The target was a putative phage head-tail adaptor from Peptostreptococcaceae: MKFNKNNGEELNSGLLYFGSKKTKRDDKRQVTGNEFLPLGRLKYKVKSFKYEDFTSYFGIETRVDIKVKTYRAKNIEKSLLIKIDNDYFDIIHIDHDMSGMYMYLYLQKRSGLDD

The starting antibody Fv, numbered sequentially along each chain, was: VH: QVQLVQSGAEVKKPGASVKVSCKGSGYTFIRHFMHWVRQAPGQRLEWIGEIYPALGLTKYNQKFKGRVTLTVDISASTAYMELSSLRSEDTAVYYCARLNGETGYDPLDIWGQGTLVTVSS VL: DVVMTQSPLSLPVTPGEPASISCRSSQSVVSFFGYNKLNWYLQKPGQSPQLLIYGASNRASGVPDRFSGSGSGTDFTLKISRVEAEDVGVYYCMQELQLPLTFGQGTKVEIK

The predicted pose of the binder on its target:
Amino acid sequence: MKFNKNNGEELNSGLLYFGSKKTKRDDKRQVTGNEFLPLGRLKYKVKSFKYEDFTSYFGIETRVDIKVKTYRAKNIEKSLLIKIDNDYFDIIHIDHDMSGMYMYLYLQKRSGLDD
Amino acid sequence: QVQLVQSGAEVKKPGASVKVSCKGSGYTFIRHFMHWVRQAPGQRLEWIGEIYPALGLTKYNQKFKGRVTLTVDISASTAYMELSSLRSEDTAVYYCARLNGETGYDPLDIWGQGTLVTVSS
Amino acid sequence: DVVMTQSPLSLPVTPGEPASISCRSSQSVVSFFGYNKLNWYLQKPGQSPQLLIYGASNRASGVPDRFSGSGSGTDFTLKISRVEAEDVGVYYCMQELQLPLTFGQGTKVEIK
């Protein structure tokens, strides 16, 4: 009996950045906006999730726009932002799989860096 | 204005190591991924790996796993690629290239001039 | 790995005439949000590669209007509307959707 041949899922939806938001200032030290400071990149795979399973766990008011699977990285915390292409996302929740090899990011799309 | 300037050509024997430098100027070095790509004579371009200078985070092409090490010296705005256990098939021009993340398409927009590494007995 | 295949591999052209180069990927190089992660580079004789087209169709700064890119998904085309002597060199497509980054074999454009 063979249990498995190749259990690795190909993370082929693209590359995401994780990073922080930093305040921009002019020569007079006045705030002019915010910028994204990348801290690294990870391969990701877009994953489906059921609304019922999500609302029972996070509550009906919590909006999650996309769920992604990535390799586990210890330096990713909920305080960081995710950038995919030209869109920015808040990290609503981080979940890890049983193997410890992967993690799941539940993301909420931002309107930009200034909100 | 934005430039990447690499160290000079090297001749090595099989089994040796080589360390190529790439100095960036005209931009904020720590905010851009640095990539390394090589081209053997008459061959296509081949990606070696990337490093994010701010954190020293690396990813490598699996083909080179265990033989390549990417590092940076942030204070000198310089990236390094070290390739060990050299073989004759490692004879190539080695390039550094900057990733431009501003457009969402992430092209390698600025390339170094290349460093010829020749491996011969 | 994503395999990039260019056609033709050699393209002799007469100055002033059009040229067309095909690039096909073994799997889609379009991001979930519809971004074509496909770039074109020109390597002139004795030089490092230079960026021509990014995102399949966007000309890099300083690239003449005679260069255009098109395509989506797995099939991409670079066109030169009127080839000039300075356009000789090897043209590469490259995908940046997935690591490792992968390049086509190159298309050598030369004056006949």

All structures and substitution effects described here were inferred by computation, and none was measured.

The first design introduced heavy Phe33Gln into CDR-H1, and predicted affinity was greatly improved. The phenylalanine had rested against target Tyr17, Gly40 and Arg41, whereas glutamine only grazed Tyr17 and Arg41. Among other adjustments, heavy Tyr52 gained packing against target Tyr17 and gave up a hydrogen bond to the backbone of target Pro38. The two binder rings may have been competing for the same surface. This design became the baseline.

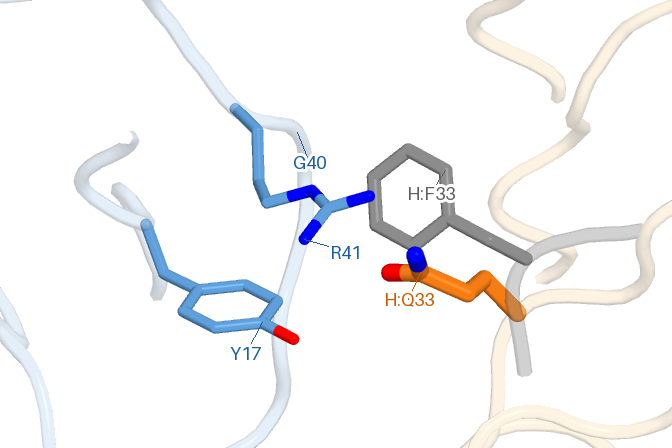
Heavy Phe33Gln beside target Tyr17, Gly40 and Arg41, with the old side chain gray, the new one orange and target residues blue. These views use one predicted model apiece and draw its polar contacts as dashes; only those that persist from model to model count as bonds in the text.

Heavy Gly104Ser, in CDR-H3, was predicted to make binding weaker. Glycine had made only glancing contact with target Asp85 and Asn86, while serine packed against Asn86 and hydrogen-bonded to it. These added contacts did not explain the loss, although the loop may have needed a backbone shape that glycine adopts more easily. Glycine was retained.

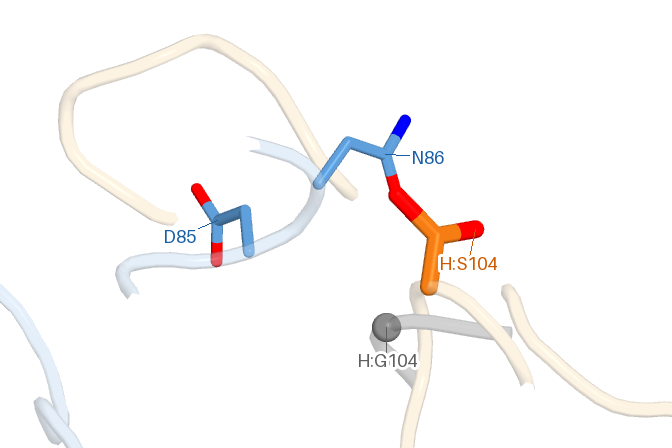
Heavy Gly104Ser with target Asp85 and Asn86.

In the presence of light Leu99Lys, in CDR-L3, modelled binding appeared diminished. Leucine had made a hydrophobic contact with target Leu15. The lysine design bound in a different pose, with the new side chain lying against target Asn12 and forming hydrogen bonds to it, but also approaching the positive charge of target Lys45. Repulsion and the lost nonpolar contact probably outweighed the new bonds, and the baseline stood.

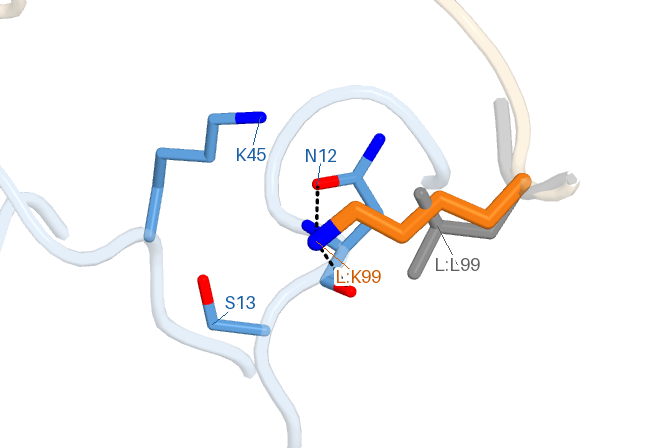
Light Leu99Lys near target Asn12, Ser13 and Lys45, with the old binder laid onto the new pose.

The design combining heavy Arg31Thr/light Phe33His performed far worse than the baseline in the prediction. In CDR-H1, threonine gave up the arginine's salt bridge and packing with target Glu35. In CDR-L1, histidine kept the phenylalanine's contact with target Ile84 and hydrogen-bonded to Asp85, but no longer met Ile66. Neighbouring light Phe32 also lost its backbone hydrogen bond to target Ser13. Either the broken charge pair or the more polar ring could have been responsible, and neither substitution was kept.

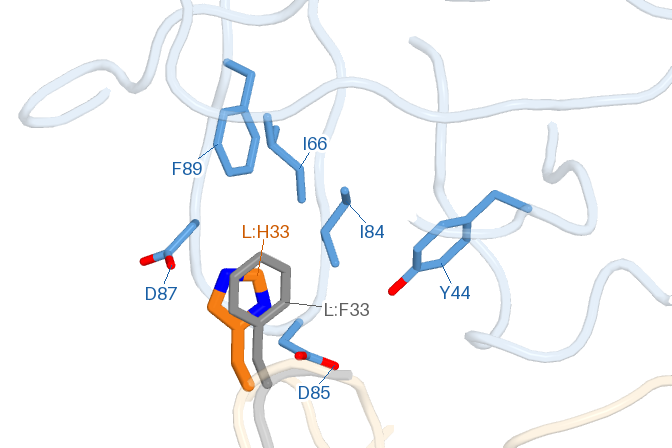
Light Phe33His among target Tyr44, Ile66, Ile84, Asp85 and Phe89.

When the binder took on light Phe33Trp, its expected engagement with the target was severely impaired. No reliable pose emerged, so the tryptophan's contacts could not be read. The hydrophobic site formed by target Ile66 and Ile84 may have had room for a phenyl ring but not for the larger indole. Phenylalanine stayed.

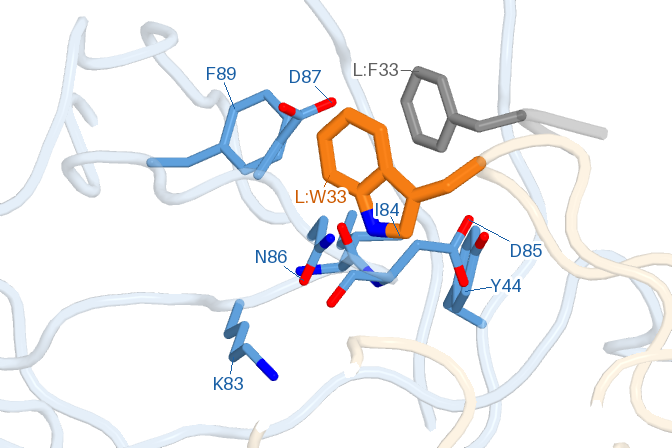
Light Phe33Trp laid onto the earlier pose, near target Tyr44, Ile84, Asp85 and Phe89.

The binder with light Leu99Ser was predicted to bind far less avidly than the baseline, and was set aside. It could not be placed on the target with confidence. Serine is short and polar, a poor replacement for leucine against target Leu15. Taken with the lysine design, this suggested that the position needed a hydrophobic side chain.

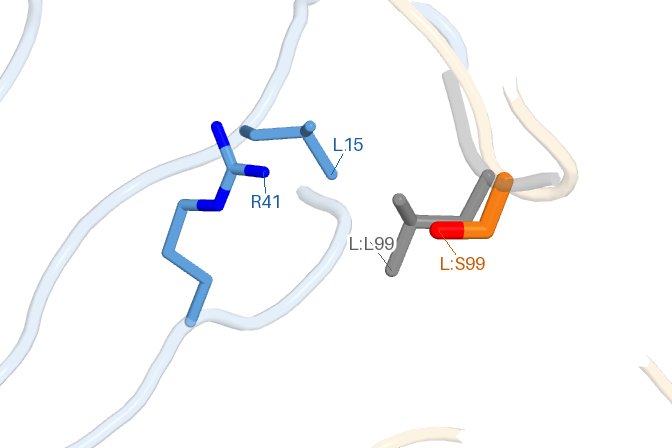
Light Leu99Ser laid onto the earlier pose, with target Leu15 and Arg41.

Introduced into CDR-H2, heavy Tyr52Ala improved the computed affinity. Tyrosine had covered target Tyr17 and the stretch from Pro38 to Arg41, hydrogen-bonding to the arginine, whereas alanine merely brushed Leu39 and Gly40. With the ring gone, however, heavy Gln33 packed against target Arg41 and formed its own hydrogen bond to it. Despite its extensive contacts, the tyrosine may have obstructed a better fit by its neighbours. This design, carrying heavy Phe33Gln/Tyr52Ala, became the baseline.

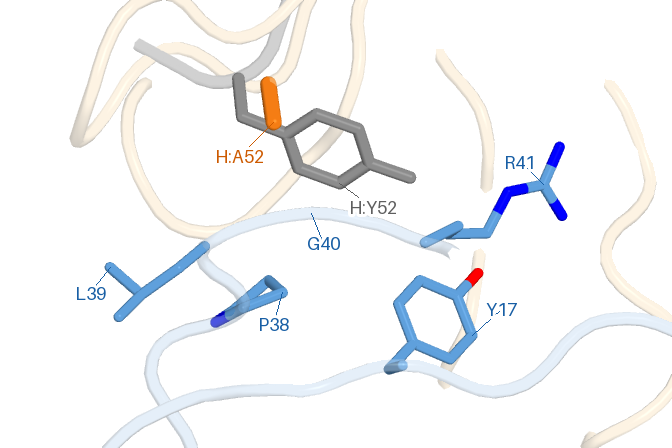
Heavy Tyr52Ala facing target Tyr17, Pro38, Leu39, Gly40 and Arg41.

Light Ser31Arg, in CDR-L1, made predicted binding much weaker. Serine had hydrogen-bonded to target Asp85, and the arginine design yielded no dependable pose. A positive charge might seem well suited to an aspartate, but light Lys37 already paired with this one in the starting complex, and the long side chain probably lacked room. The substitution was dropped.

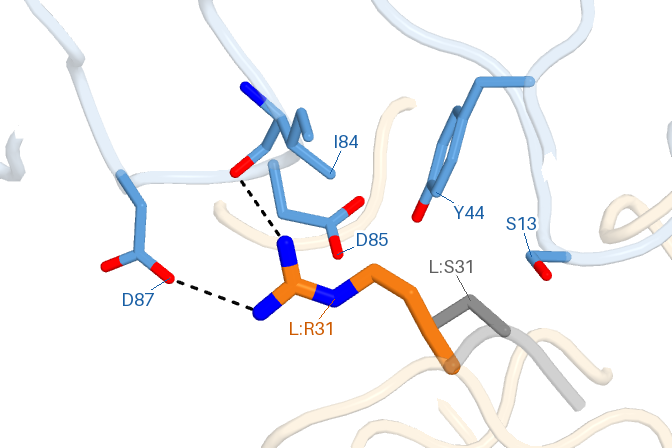
Light Ser31Arg with target Ser13, Tyr44, Ile84, Asp85 and Asp87.

With heavy Glu102Trp/light Leu97Thr present, modelled binding appeared unaffected. In CDR-H3, glutamate had scarcely reached target Lys83 and Asn86, while tryptophan lay against Phe36, Pro38 and Lys83. In CDR-L3, threonine loosened the leucine's contact with target Gly14, and elsewhere light Phe33 lost its packing against target Asp85. Gains and losses may have cancelled, or both substitutions may have mattered little. The baseline was unchanged.

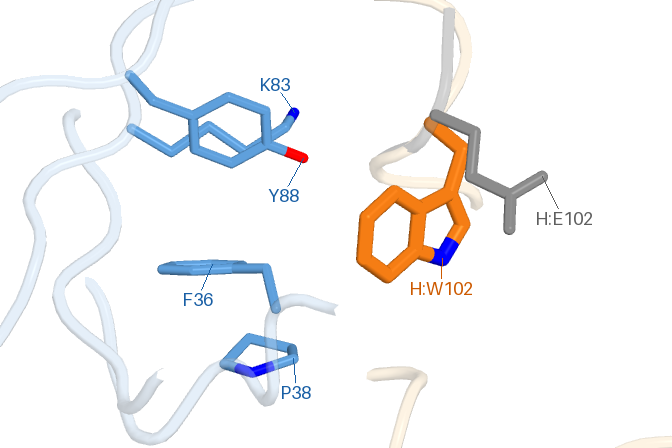
Heavy Glu102Trp beside target Phe36, Pro38, Lys83 and Tyr88.

The light Ser31Thr form performed on a par with the baseline in the prediction. Threonine preserved the hydrogen bond to target Asp85 and added packing against it, while light Phe33 lost its own contact with that residue. In contrast to arginine, a second small hydroxyl side chain seemed to fit, but it offered no advantage and was not carried forward.

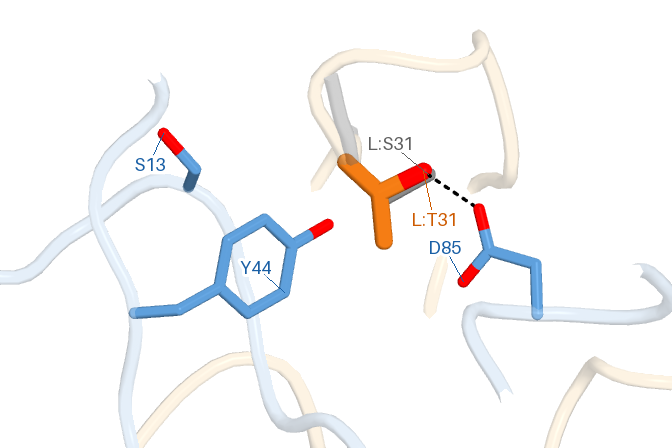
Light Ser31Thr with target Ser13, Tyr44 and Asp85.

Once the binder took on heavy Leu99Tyr, in CDR-H3, its predicted engagement was impaired. Leucine had sat just within reach of target Tyr17 and Arg41, and tyrosine pressed against the arginine. Heavy Gln33 gained contact with target Tyr17, but heavy Lys59 lost a hydrogen bond to the backbone of target Arg41. The extra bulk may have disturbed the polar network around that arginine, and leucine was kept.

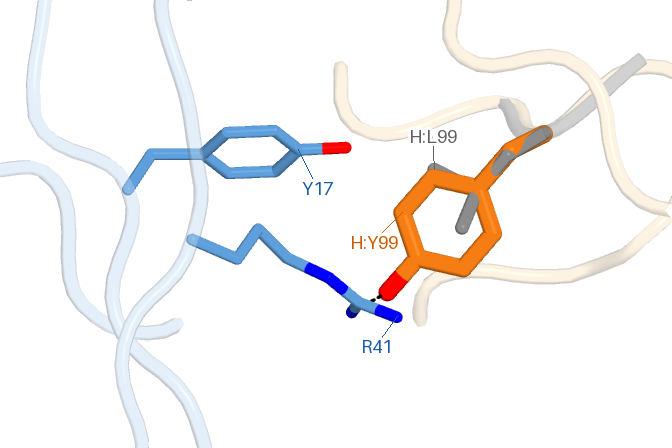
Heavy Leu99Tyr next to target Tyr17 and Arg41.

The binder with light Tyr35Trp was expected to bind far less avidly than the baseline. This CDR-L1 tyrosine had lain against the target loop residues Asp85 and Asn86. The tryptophan design had no trustworthy pose, which left the cause uncertain, though a wider ring lacking the hydroxyl could have fitted this polar loop poorly. Tyrosine remained.

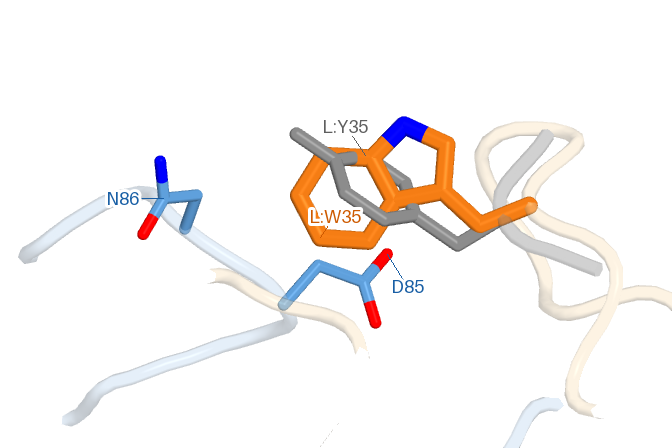
Light Tyr35Trp laid onto the earlier pose, beside target Asp85 and Asn86.

Introduced together, heavy Gln33Phe/Leu57Trp gave an improved predicted affinity. In CDR-H2, leucine had packed only against target Phe18, whereas tryptophan also reached Gly40, Ala73 and Asn75 and hydrogen-bonded to the backbone of Arg41. Heavy Lys59 lost its bond to that backbone, and light Gln98 gained one to the backbone of target Asn12. The restored phenylalanine exchanged the glutamine's hydrogen bond for broader packing across target Tyr17, Pro38, Gly40 and Arg41.

Removing this same phenylalanine had helped earlier, when heavy position 52 still held tyrosine, so alanine there may have made room for its return. Because the two substitutions came together, neither could be credited alone. Both entered the baseline.

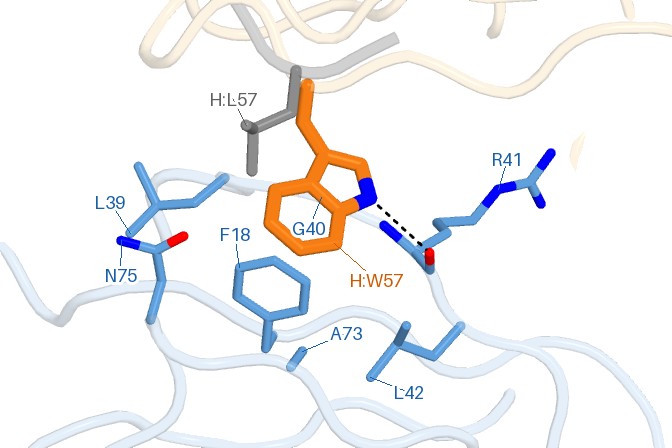
Heavy Leu57Trp among target Phe18, Gly40, Arg41, Ala73 and Asn75.

Light Gln98Tyr, in CDR-L3, was predicted to make binding no different. Tyrosine reproduced both the glutamine's packing against target Asn12 and the hydrogen bond to its backbone, suggesting little preference between these side chains. Elsewhere, heavy Leu55 gained contact with target Asn75, and light Glu96 lost its salt bridge to target Arg41. The substitution was not adopted.

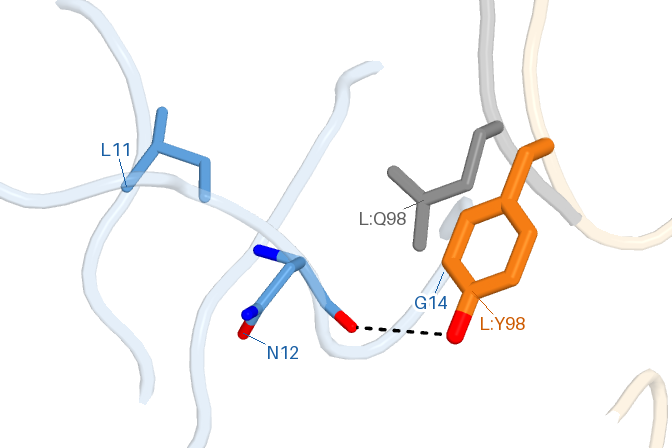
Light Gln98Tyr with target Leu11, Asn12 and Gly14.

In the presence of heavy Ile30Val/Arg31His, computed binding appeared essentially unchanged. Valine maintained the isoleucine's contact with target Leu37. Histidine replaced the arginine's salt bridge to target Glu35 with a hydrogen bond and packed against both Glu35 and Leu37, while the salt bridge from light Glu96 to target Arg41 was lost. CDR-H1 seemed to tolerate a pair that kept one nonpolar and one polar contact, but the baseline stayed as it was.

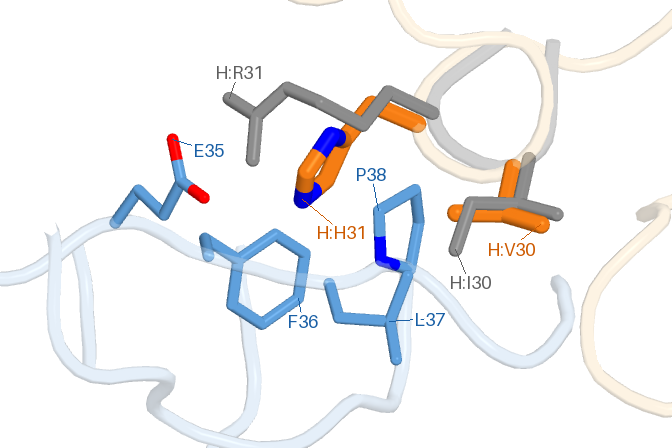
Heavy Ile30Val/Arg31His along target Glu35, Phe36, Leu37 and Pro38.

The heavy Glu102Asp/light Gln98Ser form was predicted to perform about as well as the baseline. Aspartate, like glutamate, hardly met the target, and serine relinquished the glutamine's contacts with target Asn12. Heavy Glu50 gained packing against target Arg41 and light Gln27 hydrogen-bonded to target Glu10, while light Phe33 lost contact with target Asp85. Both substituted positions seemed permissive, although these shifts may have masked a cost. Neither substitution was retained.

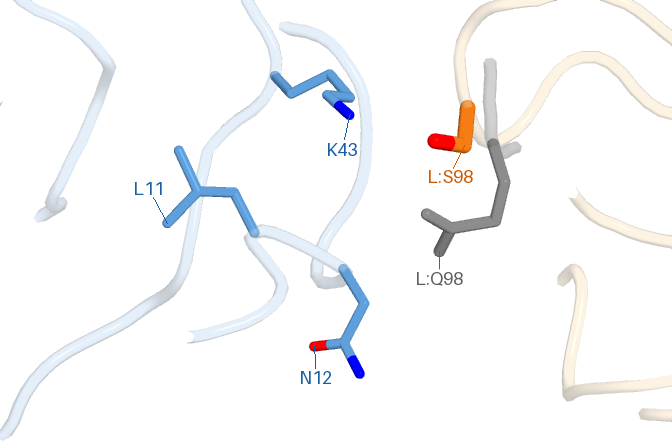
Light Gln98Ser near target Leu11, Asn12 and Lys43.

The best design overall differed from the start only by heavy Tyr52Ala/Leu57Trp, since heavy position 33 had returned to phenylalanine. It was predicted to bind far better than the start, with a confidently modelled interface.

Its sequence was: VH: QVQLVQSGAEVKKPGASVKVSCKGSGYTFIRHFMHWVRQAPGQRLEWIGEIAPALGWTKYNQKFKGRVTLTVDISASTAYMELSSLRSEDTAVYYCARLNGETGYDPLDIWGQGTLVTVSS VL: DVVMTQSPLSLPVTPGEPASISCRSSQSVVSFFGYNKLNWYLQKPGQSPQLLIYGASNRASGVPDRFSGSGSGTDFTLKISRVEAEDVGVYYCMQELQLPLTFGQGTKVEIK

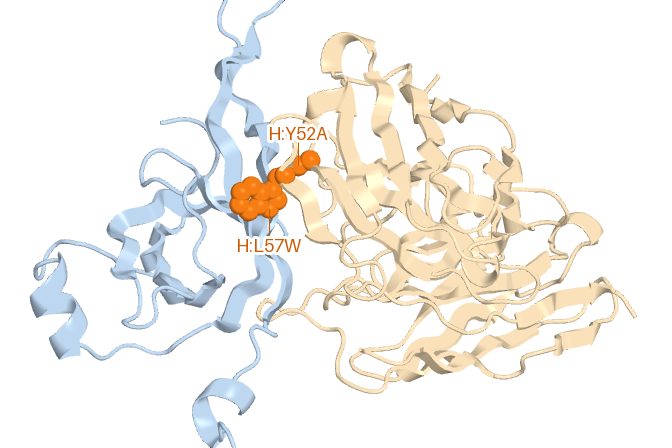
The final complex, with the target pale blue, the binder pale orange and the side chains from heavy Tyr52Ala/Leu57Trp as orange spheres.

The predictions favored a binder that covered the target strands around Tyr17 and Arg41 without apparent crowding. The best arrangement combined aromatic heavy Phe33 and Trp57 with a small residue at heavy 52, while acidic heavy Glu50, heavy Asp106 and light Glu96 paired with target Arg41. The last of these salt bridges disappeared in some designs at no evident net cost. In CDR-H3, leucine was preferred to tyrosine at heavy 99, and glycine to serine at heavy 104.

On the light chain, the predictions favored phenylalanine at 33 against target Ile66 and Ile84, leucine at 99 against target Leu15, and a small hydroxyl residue at 31 with tyrosine at 35 along the target's Asp85 and Asn86 loop. Heavy 30, 31 and 102 and light 97 and 98 accepted some variation, mostly tested in pairs. The changes to avoid were much larger side chains in the CDR-L1 contact positions, polar or charged residues at light 99, and the heavy Arg31Thr/light Phe33His combination.